# Nanobody changes against MtbC1

Target, the methanogenic corrinoid protein MtbC1: MRKLYEELFSALKEHDKEKAVKLAMNALENRVVDVITLYEELLTPILNSVIEEFQDEDMLIWEEHVRSEIVLCIIENAYLYILKEREQRGVNKEEEVIVLCPKFEDHIIGAKMAADIFTIAGYETIFIGSNTPWNTVIKAIEVKKPKIVCISVTNFYNIVETKNTIENIKKNFNYDIKFILSGYAFRNSDNLYKEIGGDIYIKDLKDIFLLG

Starting nanobody, numbered sequentially like the target: QVQLVESGGGSVQAGGSLRLSCAASGKLFDVYVLGWFRQAPGKEREGVAALSYYSGTTYYADSVKGRFTVSLDNAKNTVYLQMNSLKPEDTALYYCAAALSGDLGNLEPEDFDYWGQGTQVTVSA

The predicted pose of the binder on its target:
């Protein structure tokens, strides 16, 4: 694990997309890690460390962007392993989950990781994507009628739009919808997710397996 | 904070079958891998089979592949070891174990954090 972390970190620091993707896919193929371990123990902490590497804001921005694009490529290449893990677990929740980021939230990686873990856990998962206005979410709910809506929020300023989204969903639908909140915006408060109308806060991706 | 209790051991003739059970309780959310180990008299404890909780991936020692099957009942928090085509060499004290780390790909005792008391399996010729 420590050697894989260091090799993957080095590949991302060097902007070596080919090496980073090969390292991650070989680790999945050889069962050195599973998908949730790749996401939580390797990709997430490596990306989060970029904040500590650079004091220059312009260096931080372009470095984070390049590394994030490489990480997204790794996530996309993991898709067949996600399906394999779902099949191996054999759990079918028979529930639809919609996963999204609210309007103004462009950071997509955390939400995409959560959607993949919902899939492994046995949910029928629809990942809408980032920057989703609440009226768009309403239309998706009309069609899919999910019992779970998961909203990922990275930037704290987007808590306001998240609250608006939850409030408008509750006004437009009277059946039970469970609101799951996740993302970096909630890191400093145990109660913020409840204050804005959420039912469950996911701190770690493995929490998804506890939803019942 | 994880308790493991094995059952299902006993004596069988070579070629027979046994199913071991391991009831797990406590903080199971933290458990990443559930496994079976065995120790014959005068020998070191060796890994037999394991199952990753989150991915469902199974692992087997070469000596038991095709004969033993590990499985998990999530509703009962019980891991099973189905042992078929038993040989006298399978005679050992069998332990259930749990690991809190995500280190996959080997069955090393030092990677496991919690252990059961063991259940005896004796295979006669």
């Amino acid at each position: 694990m420590r050697k894989l972390y260091e090799e993957l970190f080095s590949a991302l620091k060097e902007h070596d997309k080919e090496k980073a993707v090969k390292l991650a896919m070989n680790a999945l193929e050889n069962r050195v890690v599973d998908v949730i371990t790749l996401y939580e123990e390797l990709l997430t902490p490596i990306l989060n460390s970029v904040i500590e590497e650079f004091q220059d804001e312009d260096m931080l921005i372009w470095e984070e962007h390049v590394r994030s694009e490489i990480v997204l490529c790794i996530i996309e290449n993991a898709y067949l392993y996600i399906l394999k893990e779902r099949e191996q677990r054999g759990v079918n929740k028979e529930e639809e989950v919609i996963v999204l980021c609210p309007k103004f939230e462009d950071h997509i990686i955390g939400a995409k990781m959560a959607a993949d873990i919902f899939t492994i856990a046995g949910y029928e998962t629809i990942f809408i994507g980032s920057n989703t206005p609440w009226n768009t979410v309403i239309k998706a709910i009309e069609v899919k009628k999910p019992k779970i809506v998961c909203i990922s929020v990275t930037n704290f300023y987007n808590i306001v739009e998240t609250k608006n989204t939850i409030e408008n969903i509750k006004k437009n639908f009277n059946y039970d919808i469970k609101f799951i909140l996740s993302g970096y915006a909630f890191r400093n408060s145990d109660n913020l997710y409840k204050e804005i109308g959420g039912d469950i806060y996911i701190k770690d991706l493995k929490d998804i397996f506890l939803l019942g | 904070q994880v308790q493991l209790v094995e059952s299902g051991g006993g004596s069988v003739q070579a070629g027979g079958s046994l199913r071991l059970s391991c009831a797990a309780s406590g903080k199971l959310f933290d458990v990443y891998v559930l496994g079976w180990f065995r120790q014959a008299p005068g020998k070191e404890r060796e890994g037999v089979a394991a199952l990753s909780y989150y991915s469902g991936t199974t692992y087997y020692a070469d000596s038991v592949k095709g004969r033993f099957t590990v499985s998990l009942d999530n509703a009962k928090n019980t891991v099973y070891l189905q042992m078929n085509s038993l040989k006298p060499e399978d005679t050992a004290l069998y332990y259930c174990a749990a690991a809190l780390s995500g280190d996959l790909g080997n069955l090393e005792p030092e990677d496991f954090d919690y252990w059961g008391q063991g259940t005896q399996v004796t295979v006669s010729a």

All structures and binding effects here are computed estimates that only experiments could confirm.

## Y32R

Compare the Y32R variant with the starting nanobody: which binds the target more tightly?

Prediction: Neither; they look equivalent. In CDR1, Y32 hydrogen-bonds to target D34 and T37. Arginine instead forms salt bridges with target E40 and E41, but brings its positive charge near target K206. Contacts elsewhere shift both ways, so gains and losses may cancel. The starting nanobody remains the working design.

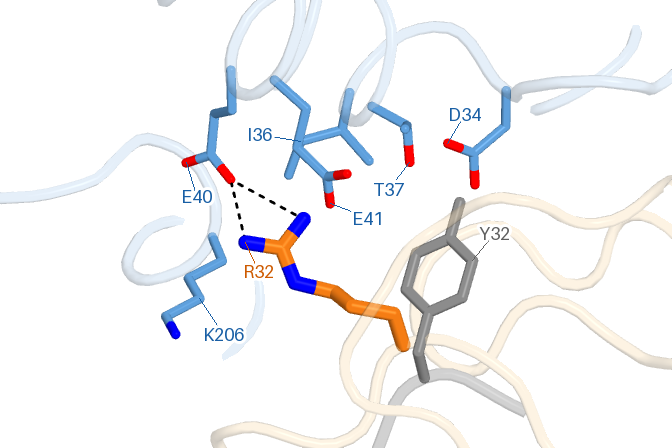
Y32R near target D34, T37, E40, E41 and K206, with the old side chain gray, the new one orange and target residues blue. The close-ups each come from a single predicted structure, whose polar contacts are dashed; the discussion ignores those that don't recur across predictions.

## S55A

Would you keep the S55A variant or drop it?

Prediction: Drop it; binding suffers. In CDR2, S55 rests against target D34 and E85, and its backbone hydrogen-bonds to target Q88. The alanine variant cannot be placed reliably on the target. Only a hydroxyl is removed, which suggests that this small polar group suits the acidic surroundings.

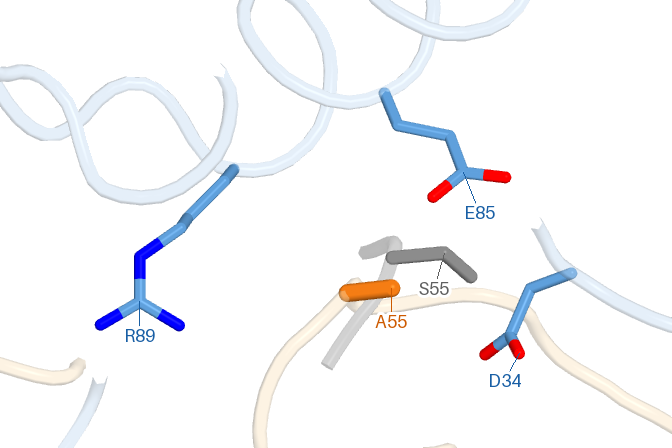
S55A beside target D34, E85 and R89.

## L104Y

Is binding impaired by L104Y?

Prediction: Yes, it is impaired. L104, in CDR3, lies against the target loop residues R31, V33 and D34. With tyrosine the modelled complex becomes uncertain, perhaps because a rigid ring fits this loop less well than leucine. Leucine stays.

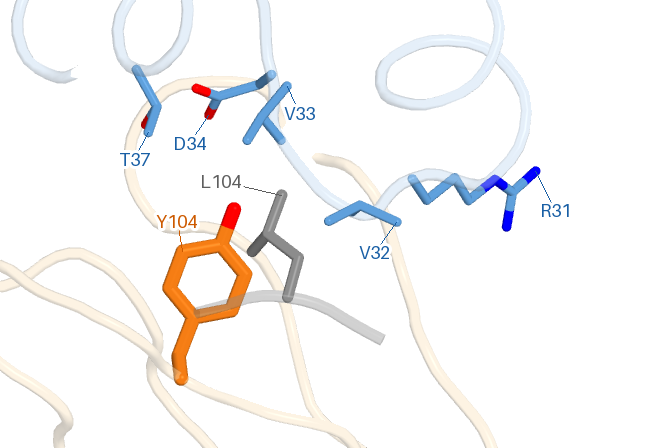
L104Y laid onto the earlier pose, near target R31, V32, V33, D34 and T37.

## Y59D

Which binds more tightly, the Y59D variant or the working design?

Prediction: The working design, which is retained. Y59 in CDR2 leans on target R31. Aspartate might seem a natural partner for arginine, yet no dependable binding arrangement emerges. The broad aromatic surface may be worth more here than an opposite charge.

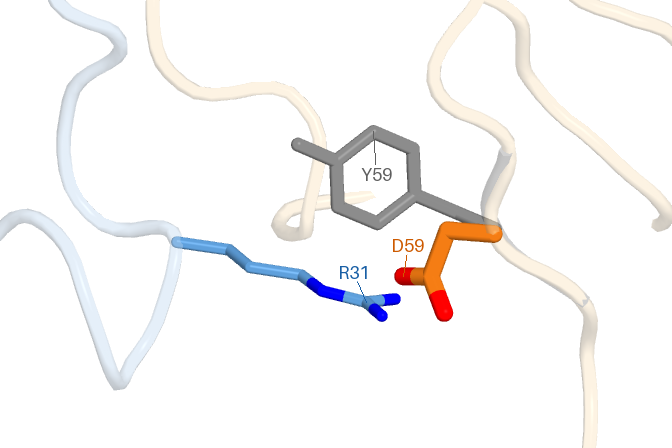
Y59D laid onto the earlier pose, next to target R31.

## Y54T

Should Y54T be kept or dropped?

Prediction: Drop it; binding weakens. This CDR2 tyrosine contacts target I36, K206 and F209, while its backbone hydrogen-bonds to target R89. The threonine variant's placement is unresolved. Threonine keeps a hydroxyl but is probably too short to cover the nonpolar surface that the ring reaches.

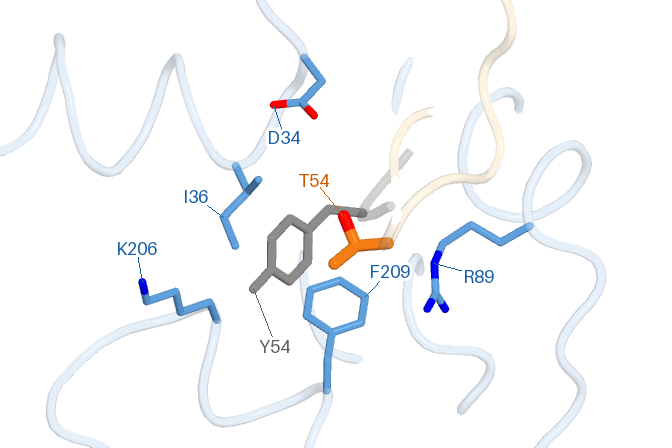
Y54T laid onto the earlier pose, among target D34, I36, R89, K206 and F209.

## T57N

Does T57N impair binding?

Prediction: It does, so threonine stays. T57 in CDR2 touches target R31 and hydrogen-bonds to target Q88. Asparagine can also make hydrogen bonds, but gives no trustworthy model of the complex. Threonine's compact, branched shape may matter more than its polarity.

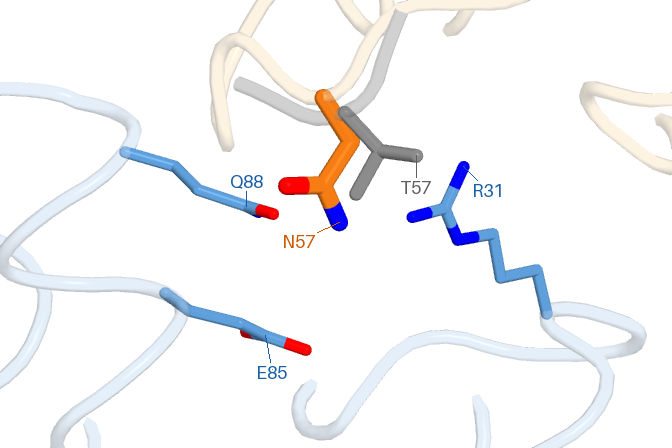
T57N laid onto the earlier pose, near target R31, E85 and Q88.

## L104D

Compare the L104D variant with the working design: which holds the target more tightly?

Prediction: The working design does. Aspartate removes the nonpolar surface that leucine presents to target R31, V33 and D34, and the binding position becomes unclear. A negative charge beside target D34 is a plausible further cost. The change is discarded.

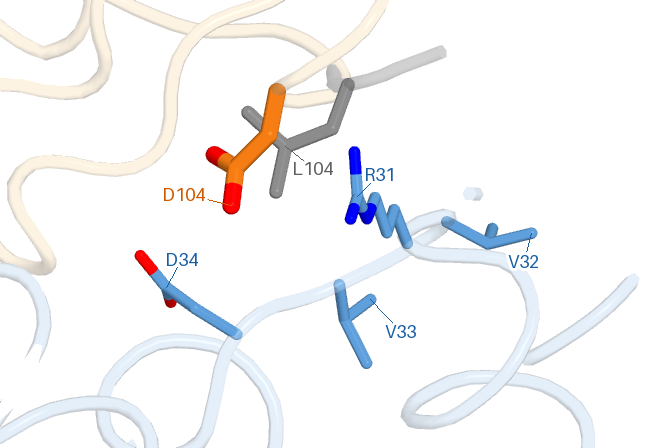
L104D laid onto the earlier pose, along target R31, V32, V33 and D34.

## F29L + S55P + G102L + L104P

Would you keep this variant or drop it?

Prediction: Drop it; binding suffers. F29 in CDR1 rests on target L210, S55 and L104 both adjoin target D34, and G102 in CDR3 has no consistent partner. The variant finds no convincing placement. Two prolines and the loss of a glycine could reshape the loops, but no single change can be blamed.

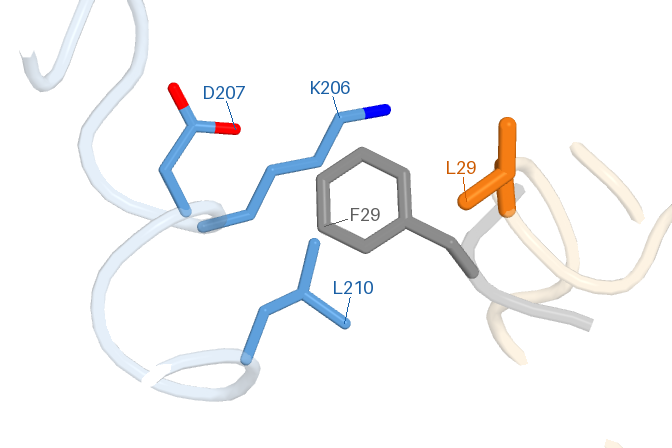
F29L laid onto the earlier pose, near target K206, D207 and L210.

## D30Y

Is binding impaired by D30Y?

Prediction: Yes, and aspartate is retained. D30 in CDR1 only grazes target K206, yet tyrosine leaves the complex poorly defined. So faint a contact does not explain the result, though the attraction between aspartate and lysine may contribute.

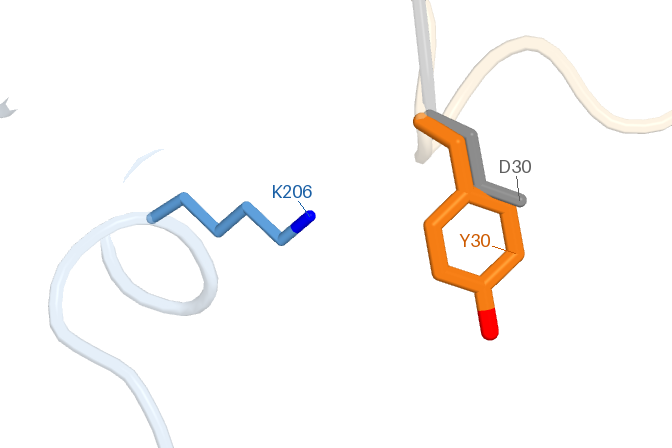
D30Y laid onto the earlier pose, beside target K206.

## F29L + Y32D + T58S + L104I

Which binds more tightly, this variant or the working design?

Prediction: The working design, which stays in place. The changes affect F29 at target L210, Y32 at target D34 and T37, T58 of CDR2 at the edge of target R31, and L104 along the target's R31 loop. No reliable complex results. D32 could be repelled by the acidic target surface, although its effect cannot be separated from the others.

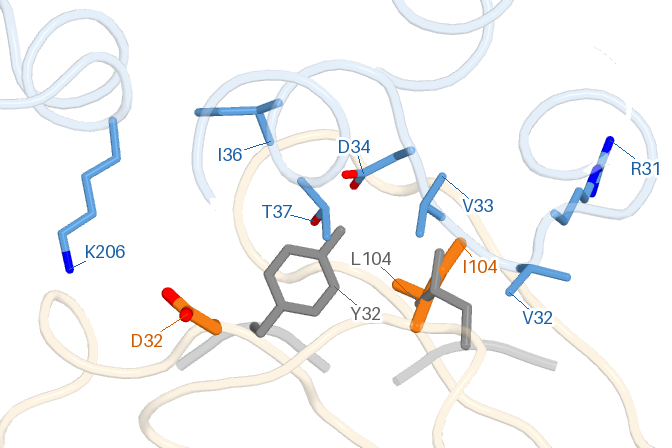
L104I and Y32D near target R31, V33, D34, T37 and K206.

## G56R

Would you keep the G56R variant or drop it?

Prediction: Keep it; binding improves greatly. G56 in CDR2 has no side chain and merely brushes target Q88 and R89. Arginine lies against both, and its long side chain probably supplies enough contact to outweigh having a positive neighbor.

The interface also adjusts elsewhere. Binder D30 gains a salt bridge with target K206, Y32 trades its hydrogen bonds to target D34 and T37 for one to E40 plus contact with K206, and Y54 leaves target I36. The G56R variant becomes the working design.

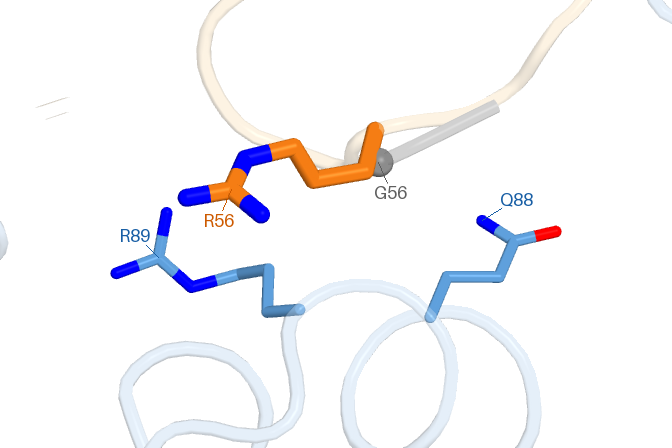
G56R beside target Q88 and R89.

## Y32R + S52G + T57V + D103E

Is binding impaired by these changes?

Prediction: Not at all; it is enhanced. R32 turns tyrosine's hydrogen bond with target E40 into a salt bridge, though it sits near the positive K206. In CDR2, G52 gives up serine's hydrogen bond to target D34. V57 loses threonine's bond to target Q88 but touches D34 and E85 as well as R31. In CDR3, the longer E103 keeps the hydrogen bond to the backbone of target M1 and also reaches target V32.

Broader packing may outweigh the lost bonds and the contacts that S55 and R56 give up nearby. No change earns the credit individually, and Y32R alone was neutral in the starting nanobody. All four join the working design.

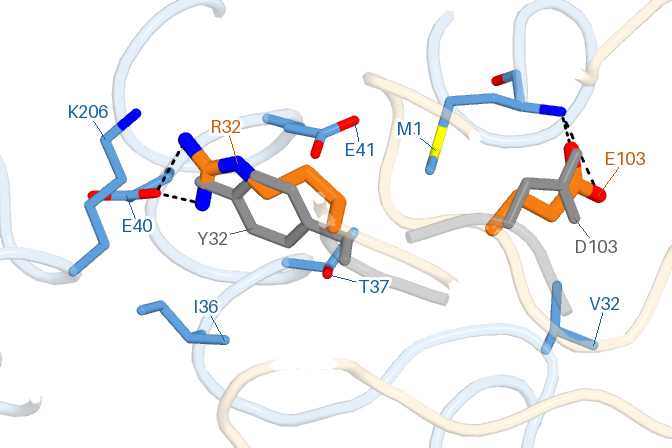
Y32R and D103E with target M1, V32, E40, E41 and K206.

## F29Y

Compare the F29Y variant with the working design: which binds the target more tightly?

Prediction: The F29Y variant. F29 rests on target K206 and L210, with a backbone hydrogen bond to K206. Tyrosine preserves all of this and adds hydrogen bonds to target D204 and D207. The likely benefit is a hydroxyl that reaches two carboxylates while the ring stays seated. In CDR3, L104 gains contact with target D34 and G105 loses a backbone bond to target V32. F29Y is carried forward.

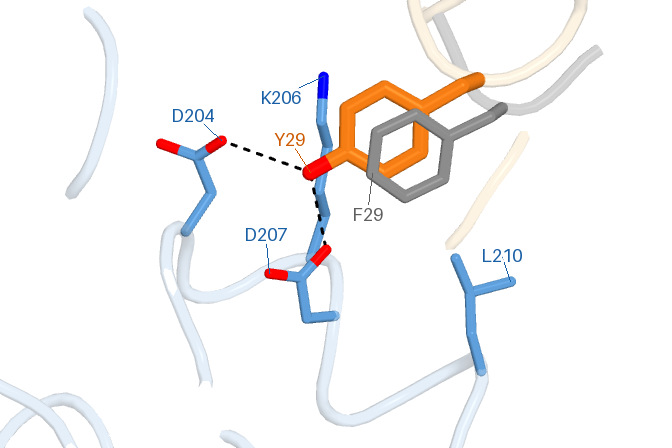
F29Y among target D204, K206, D207 and L210.

## S55Y

Should S55Y be kept or dropped?

Prediction: Drop it; binding suffers badly. In the working design, S55 sits against target D34 and hydrogen-bonds to it. With tyrosine, no credible bound arrangement appears. Its hydroxyl lies at the end of a large ring, probably too far out for a site that suits serine.

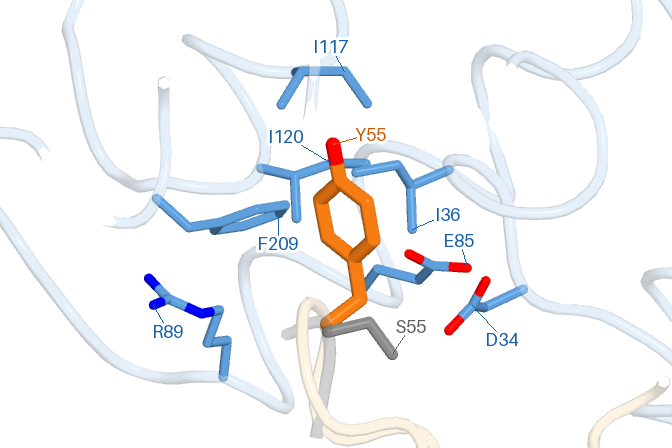
S55Y laid onto the earlier pose, near target D34, I36, E85, R89 and F209.

## Y59D + L100H + S101V + L104Q

Do these changes impair binding?

Prediction: Yes, severely, so none is kept. D59 forms a salt bridge with target R31, which tyrosine now only skims. In CDR3, L100's faint contact and S101's hydrogen bond with target E41 both disappear. Q104 hydrogen-bonds to target D34 but lacks leucine's backbone bond to target V32, and Y29 loses its backbone bond to target K206. The new polar contacts apparently cannot make up for these losses, though the blame cannot be apportioned.

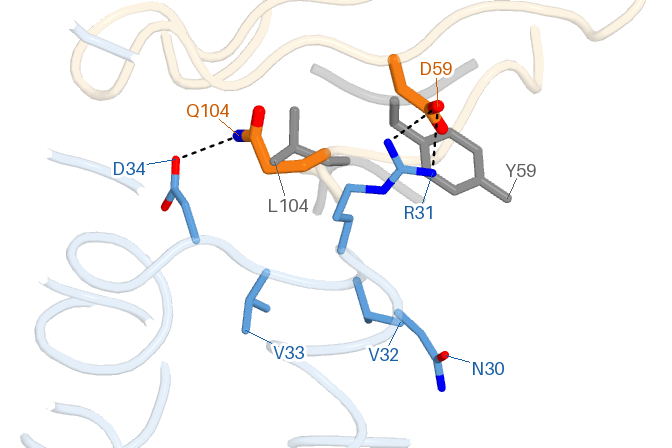
L104Q and Y59D along target N30, R31, V32, V33 and D34.

## D30S + R32Y + V57D + L104F

Which binds more tightly, this variant or the working design?

Prediction: The working design, by a wide margin, and it stays. The variant has no well-defined position on the target. It removes the charges that pair D30 with target K206 and R32 with target E40 and E41. It also puts an acid where V57 meets target D34 and E85, and a ring where L104 meets the target loop. Any of these could contribute.

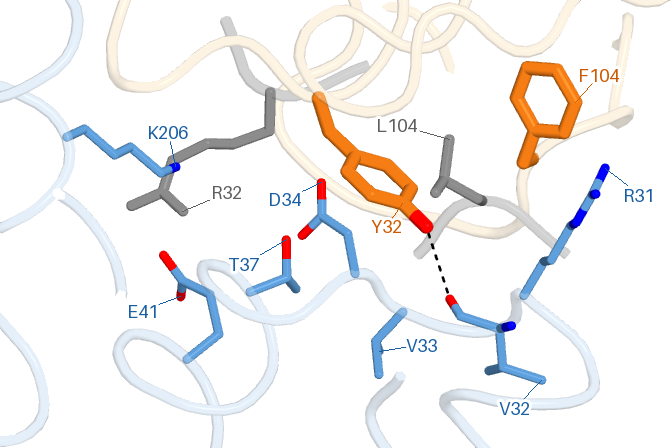
R32Y and L104F near target R31, V32, D34, E41 and K206.

## S55N

Would you keep the S55N variant or drop it?

Prediction: Drop it; binding falls sharply. Asparagine still hydrogen-bonds to target D34, but lies against target F209 instead of D34. Binder V57 and L104 also lose contact with D34, and E103 with target V32. Even a modestly larger side chain seems to unsettle its neighbors, so keeping the hydrogen bond is not enough.

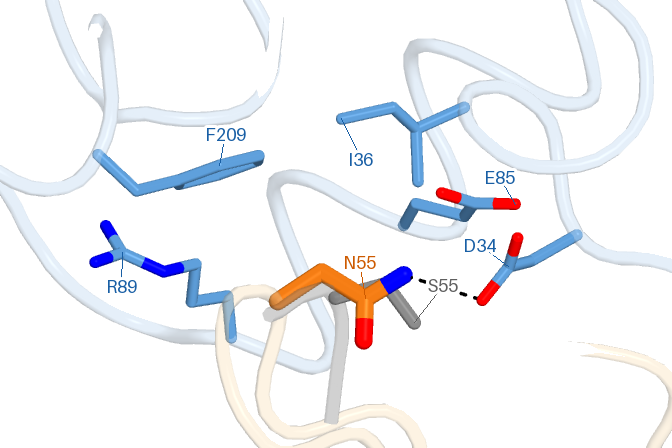
S55N among target D34, I36, E85, R89 and F209.

## D30E + S55I + G102F + G105S

Is binding impaired by this combination?

Prediction: Yes, heavily, and it is set aside. The changes lengthen D30, which pairs with target K206, and replace S55 at target D34 with a bulkier nonpolar residue. They also add side chains to CDR3 glycines whose backbones hydrogen-bond to the target, G102 to E41 and G105 to R31. The complex cannot be modelled reliably. Crowding is plausible, but its source is not isolated.

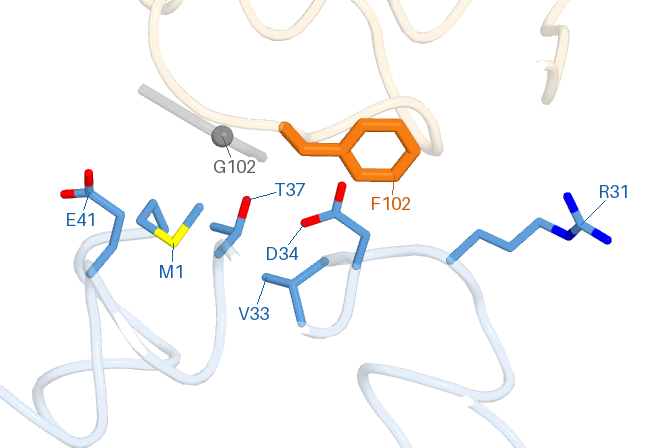
G102F laid onto the earlier pose, near target M1, R31, D34, T37 and E41.

## The resulting design and what MtbC1 favors

The best design carries F29Y + Y32R + S52G + G56R + T57V + D103E. It is predicted to bind far better than the starting nanobody, with a confidently modelled interface.

Its sequence: QVQLVESGGGSVQAGGSLRLSCAASGKLYDVRVLGWFRQAPGKEREGVAALGYYSRVTYYADSVKGRFTVSLDNAKNTVYLQMNSLKPEDTALYYCAAALSGELGNLEPEDFDYWGQGTQVTVSA

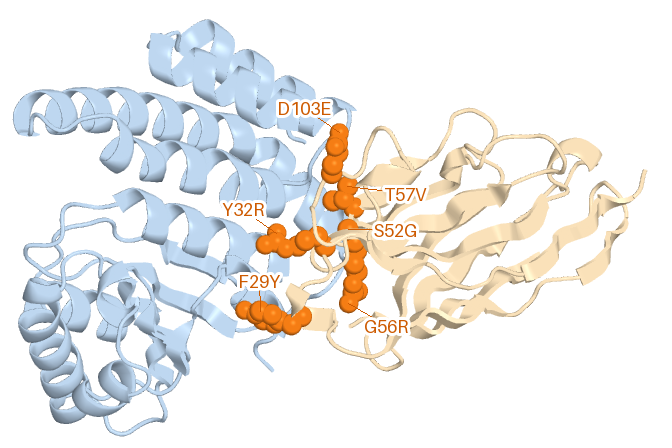
The whole final complex, with the target pale blue, the binder pale orange and side chains that differ from the start as orange spheres.

In CDR1, the predictions favor tyrosine at 29, with its ring on target K206 and L210 and its hydroxyl toward D204 and D207, and aspartate at 30 opposite target K206. Arginine at 32 pairs with target E40 and E41, though it shows no advantage alone.

In CDR2, they favor a large aromatic residue at 54 against target K206, F209 and L210, and serine at 55 beside target D34. Arginine at 56, lying along target R89, gives the largest predicted gain from a single change. Position 57 appears to suit a compact, branched side chain, and 59 does better with tyrosine than aspartate.

In CDR3, the favored design holds target E41 through S101 and G102, reaches target M1 and V32 through E103, and makes backbone bonds to target V32 and R31 through L104 and G105. Leucine is preferred at 104, although the support for keeping the serine and glycines comes only from combined changes.

The predictions argue against replacing S55 with anything smaller or larger, shrinking Y54, putting a ring at 30 or 104, or placing aspartate at 59 or 104. They favor changes that add contact while leaving the close fit around target D34 intact.